Engineer: A tyrosine sits among charged side chains on a helical face of FliS, a flagellar secretion chaperone from Pseudomonadota, and that face is our site.

The target is: MNMAKLQNAMQHYNRVGVASGVEDASPHRLVQMLMDGALEKIATAKGLMARGDRAGKGAQISWAISIIEGLRSSLDLAAGGELAQNLDDLYDYMTRRLARANMDDDTDILDEVASLMRSVKDAWDQIPEQLGG

The starting nanobody is: QVQLQESGGGLVQPGGSLRLSCAASGSIADMNYLGWYRQAPGKQRELVAAISKRGNAFYADSVKGRFTISRDNAKNTVYLQMNSLKPEDTAVYYCTADDAEENREYWGQGTQVTVSS

How does it sit there?

Analyst: The target's Tyr93 lies near its Asp89, Asp92, Arg96 and Arg97, and the nanobody covers this patch with both loop and framework residues. Every structure and binding effect here is predicted by computation, not measured in a laboratory. Numbering runs sequentially along each chain, with no antibody scheme. Each variant is compared with the template, the best design so far.

Engineer: What does Tyr33→Lys do in the binder's CDR1?

Analyst: It scores far below the template. Tyr33 packs against the target's Asp92, Tyr93 and Arg96, and hydrogen-bonds to Asp92 and the backbone of Asp89 and Tyr93. With lysine, no reliable pose emerges. A flexible, charged chain probably cannot replace the ring, even with acids nearby.

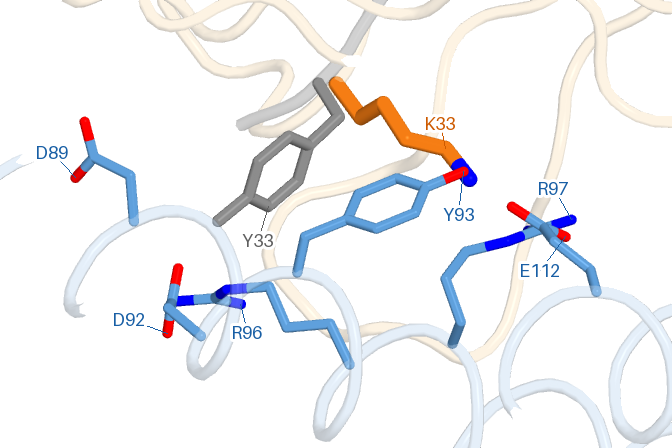
Tyr33→Lys near the target's Asp89, Asp92, Tyr93 and Arg96, with the old side chain gray, the new one orange and target residues blue. Only one of the repeated predictions is pictured each time, with dashes for its possible hydrogen bonds; the description keeps to bonds found in a majority of the models.

Engineer: And Tyr33→Phe, with Asp98→Glu and Glu102→Leu in CDR3?

Analyst: This variant also lands far below the template, and its placement is uncertain. Phenylalanine lacks Tyr33's hydrogen-bonding hydroxyl, glutamate lengthens a residue that only grazes the target's Arg96, and leucine replaces one with no lasting contact. The blame cannot be assigned to any single mutation.

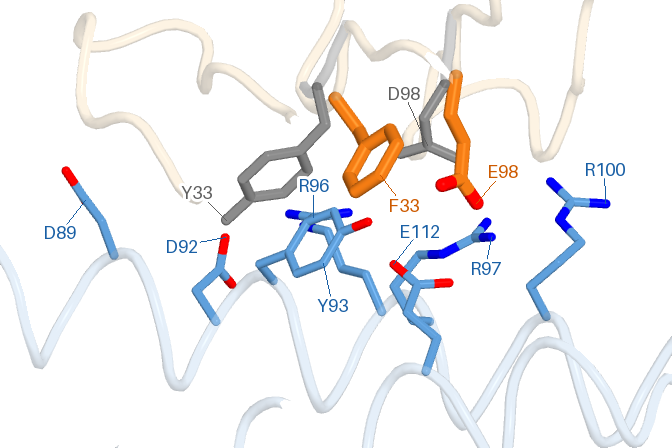
Tyr33→Phe and Asp98→Glu, with the target's Asp92, Tyr93 and Arg96.

Engineer: What about Tyr33→Phe with Arg104→Tyr and Glu105→Tyr in CDR3?

Analyst: That scores above the template and replaces it. The pose shifts, and Phe33 rests against the target's Asp89, Leu90 and Tyr93, without the old hydrogen bonds. Position 105 trades a salt bridge to the target's Arg97 for packing against Arg97 and Tyr93, plus a hydrogen bond to Tyr93. Position 104 only brushes the target's Arg100, before and after.

Elsewhere, the binder's Arg54 leaves Asp88 and gains Gln85, its Phe58 reaches Leu116, and its Tyr37 and Ala50 lose contacts with Tyr93. The ring at 105 is a plausible contributor, but the three mutations share the credit.

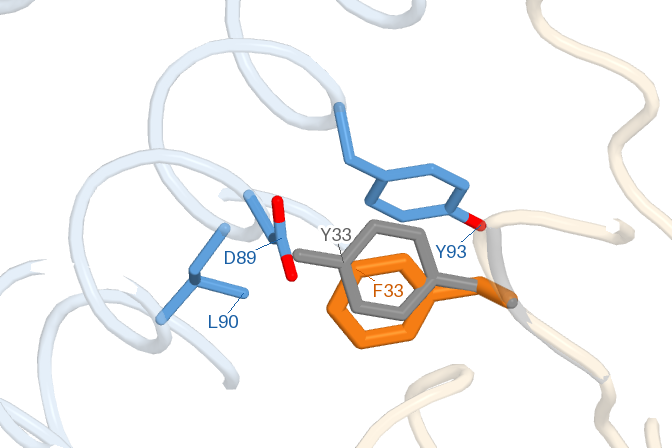
Tyr33→Phe beside the target's Asp89, Leu90 and Tyr93, with the old binder laid onto the new pose.

Engineer: From there, how do Asn32→Gly and Phe33→Trp in CDR1 fare with Tyr105→Leu?

Analyst: Far below the template, with no dependable binding arrangement. Asn32 makes only glancing contacts, but glycine may loosen its loop. Tryptophan may crowd the space by the target's Leu90, and leucine cannot make Tyr105's hydrogen bond. Any of these could be responsible.

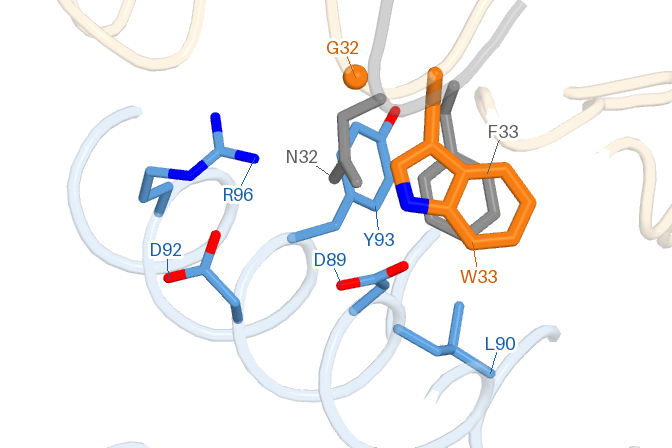
Phe33→Trp and Asn32→Gly near the target's Asp89, Leu90, Asp92 and Tyr93.

Engineer: What happens with Tyr105→Arg alone?

Analyst: The variant scores far below the template. Tyr105 lies against the target's Tyr93 and Arg97, whereas the arginine version has no settled pose. Losing the ring while placing a positive charge beside Arg97 is a likely reason.

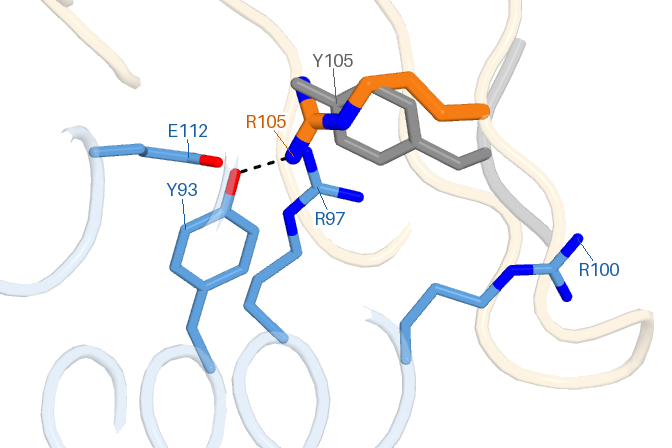
Tyr105→Arg, with the target's Tyr93, Arg97, Arg100 and Glu112.

Engineer: Suppose Phe33→His comes with Tyr104→Arg and Tyr105→Glu.

Analyst: It scores below the template. The pose moves, and His33 packs only against the target's Tyr93, giving up Asp89 and Leu90. Glu105 recovers the salt bridge to Arg97 but loses Tyr93, while Arg104 still just skims the target's Arg100. The binder's Tyr37 and Ala50 regain their Tyr93 contacts, but its Phe58 loses Leu116 and its Asp98 loses Tyr93 and Arg96. Reduced packing may explain the drop, though the mutations are not separated.

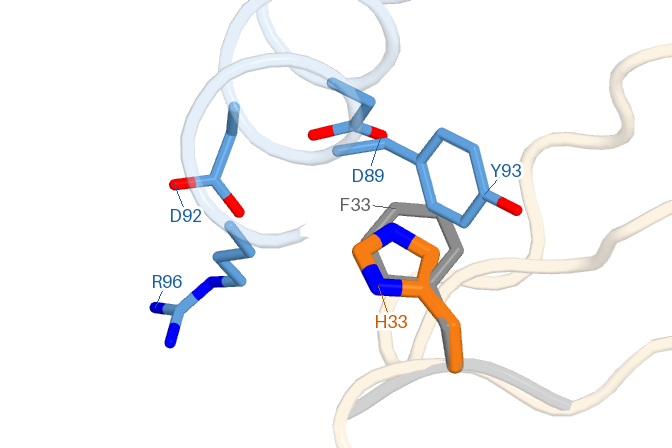
Phe33→His near the target's Asp89, Asp92, Tyr93 and Arg96, with the old binder laid onto the new pose.

Engineer: And Phe33→Gln by itself?

Analyst: That falls far below the template. Phe33's fit against the target's Asp89, Leu90 and Tyr93 gives way to an uncertain pose. Glutamine, like lysine, is flexible and polar, which suggests this spot needs a flat ring.

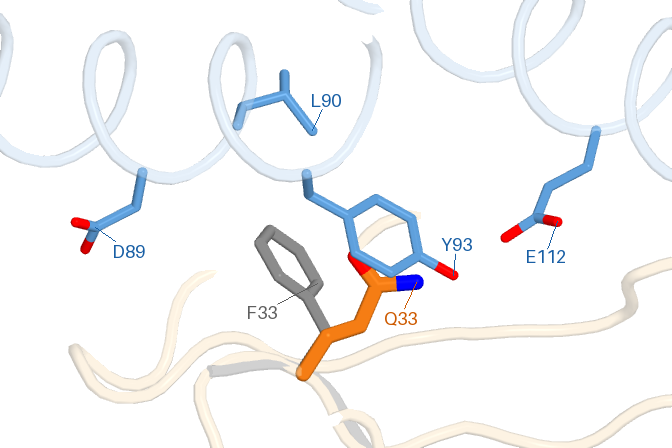
Phe33→Gln, with the target's Asp89, Leu90 and Tyr93.

Engineer: How does Asp98→His do in CDR3?

Analyst: It comes in far below the template and cannot be placed reliably. In the template, Asp98 packs against the target's Tyr93 and forms a salt bridge with Arg96. Histidine is bulkier and lacks the negative charge, so it probably cannot keep that pairing.

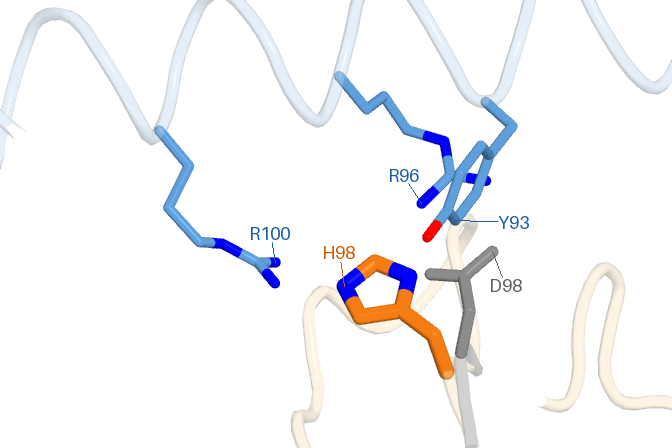
Asp98→His beside the target's Tyr93, Arg96 and Arg100.

Engineer: What does Phe33→Tyr give?

Analyst: It scores above the template and is carried forward. The ring packs against the same target residues, Asp89, Leu90 and Tyr93, and the hydroxyl shows no hydrogen bond. Meanwhile the binder's Phe58 leaves Leu90 and picks up Ser115 and Ser119. The gain belongs to this mutation, though the contacts do not clearly explain it.

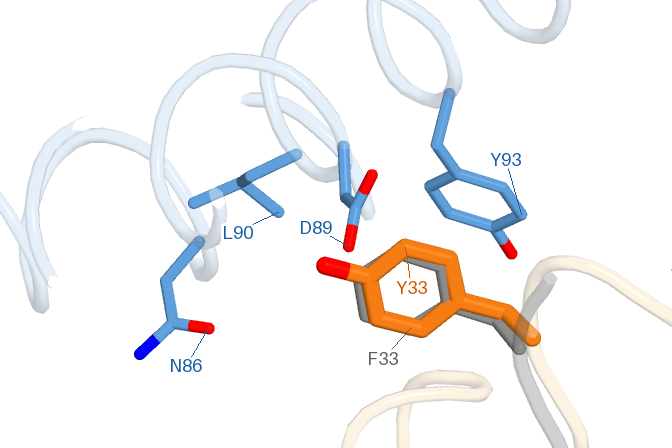
Phe33→Tyr, with the target's Asn86, Asp89, Leu90 and Tyr93.

Engineer: What about Asn56→Tyr and Phe58→Tyr in CDR2, together with Asp98→Tyr?

Analyst: The combination scores far below the template, without a credible pose. Asn56 rests on the target's Asn86, Phe58 on Ser115, Leu116 and Ser119, and Asp98 pairs with Arg96. Every replacement adds bulk and one removes a charge, so crowding or the missing salt bridge could be at work.

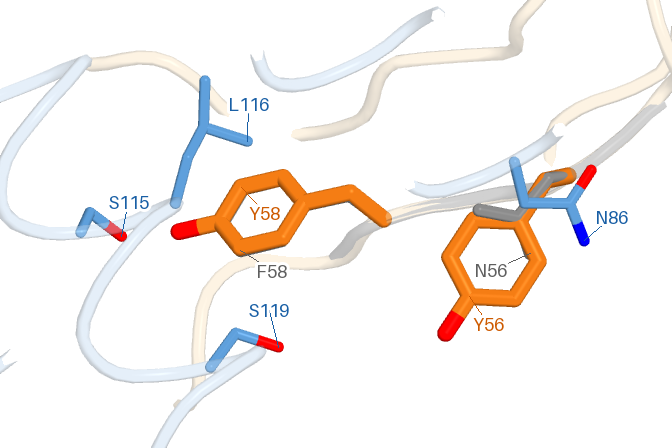
Phe58→Tyr and Asn56→Tyr near the target's Asn86, Ser115, Leu116 and Ser119.

Engineer: Take Asn32→Leu, Asp98→Gly and, also in CDR3, Asn103→Asp.

Analyst: The score is far below the template's, and the binder's position is unresolved. Both asparagines sit at the fringe, hardly reaching the target's Arg96 and its neighbours. Glycine removes Asp98's salt bridge and packing. That fits the histidine result, but the other mutations may contribute.

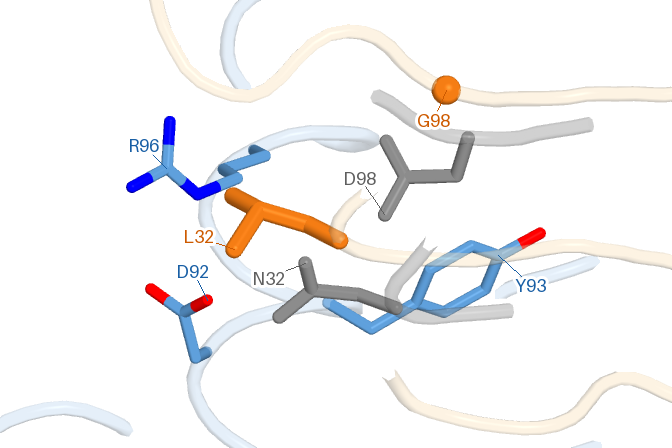
Asn32→Leu and Asp98→Gly, with the target's Asp92, Tyr93 and Arg96.

Engineer: Where does Phe58→Leu land?

Analyst: Far below the template, with no trustworthy pose. Phe58 spreads across the target's Ser115, Leu116 and Ser119. Leucine is hydrophobic too, but its shorter, branched shape probably cannot cover that surface.

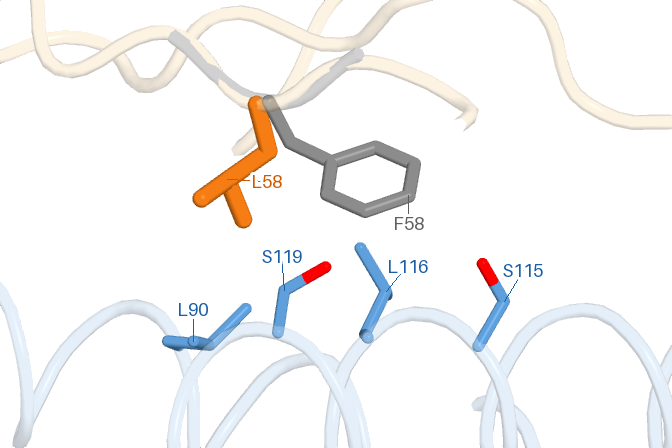
Phe58→Leu beside the target's Leu90, Ser115, Leu116 and Ser119.

Engineer: And Phe58→Tyr on its own?

Analyst: It too scores far below the template. The ring still packs against the target's Leu116 and Ser119 but loses Ser115. So small a contact change hardly explains so large a drop. The hydroxyl may be awkward to accommodate, and alongside leucine this suggests a close fit to phenylalanine.

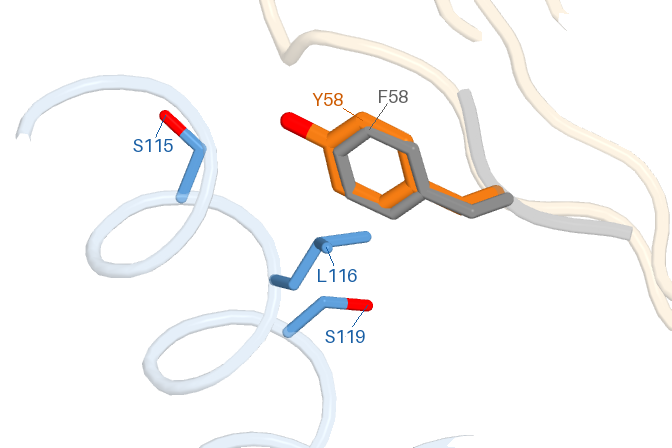
Phe58→Tyr, with the target's Ser115, Leu116 and Ser119.

Engineer: What follows from Ala100→Asp in the binder's CDR3?

Analyst: A score far below the template's. The alanine scarcely meets the target's Asp92 and Arg96, while aspartate packs against Arg96 and forms a salt bridge with it. But the pose shifts. The binder's Tyr33 leaves Leu90, packs against Arg96 and hydrogen-bonds to Asp92 and the Asp89 backbone, much as at the start, and its Arg54 loses Gln85. The new bonds apparently come at the price of a better overall fit.

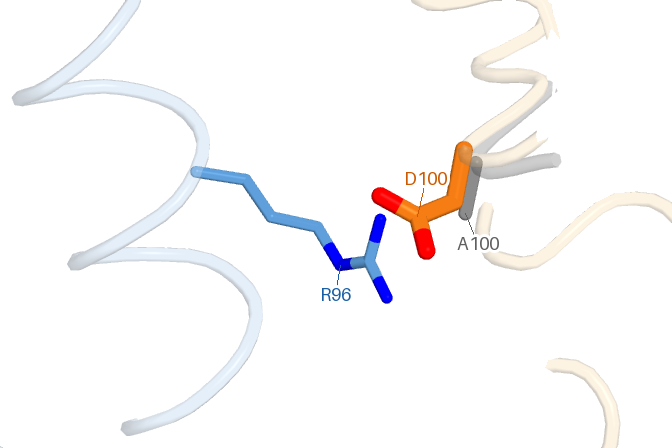
Ala100→Asp beside the target's Arg96, with the old binder laid onto the new pose.

Engineer: How about Arg54→Lys in CDR2?

Analyst: This variant scores far below the template and has no convincing pose. Arg54 forms a salt bridge with the target's Asp89 while packing against and hydrogen-bonding to Gln85. Lysine keeps the charge but probably needs arginine's reach and broad, flat tip to engage both.

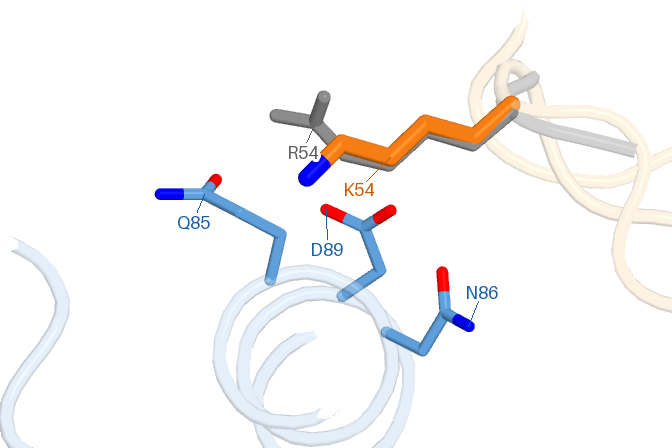
Arg54→Lys near the target's Gln85, Asn86 and Asp89.

Engineer: Which design comes out best overall?

Analyst: The template with Tyr33 restored, which differs from the start only by Arg104→Tyr and Glu105→Tyr. It scores far above the starting design, and its interface is predicted with confidence.

Its sequence is: QVQLQESGGGLVQPGGSLRLSCAASGSIADMNYLGWYRQAPGKQRELVAAISKRGNAFYADSVKGRFTISRDNAKNTVYLQMNSLKPEDTAVYYCTADDAEENYYYWGQGTQVTVSS

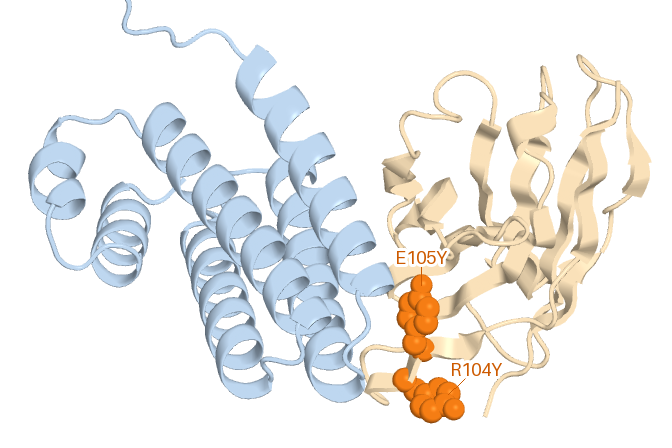
The final complex, with the target pale blue, the binder pale orange and the side chains that differ from the start as orange spheres.

Engineer: So what does this target want from a binder?

Analyst: The predictions favor aromatic rings around the target's Tyr93. Binder position 33 does best as tyrosine, with phenylalanine next, packed against Asp89, Leu90 and Tyr93. Tyrosine at 105 covers Tyr93 and Arg97, though its benefit is never separated from that of Tyr104, which makes little contact. Position 58 favors phenylalanine over the target's Ser115, Leu116 and Ser119.

Around the rings, the modelled interface favors specific charges: Asp98 for the target's Arg96, and Arg54 for its Gln85 and Asp89. The unaltered framework adds Tyr37 against Arg97 and Glu112, Leu47 against Glu112 and Leu116, and Arg45 against Asp106 and Asp108.

The predictions argue against flexible polar chains at 33, arginine at 105 and giving up the aspartate at 98. They also disfavor seemingly mild swaps at 54 and 58, and an aspartate at binder position 100, whose extra salt bridge comes with a shifted pose.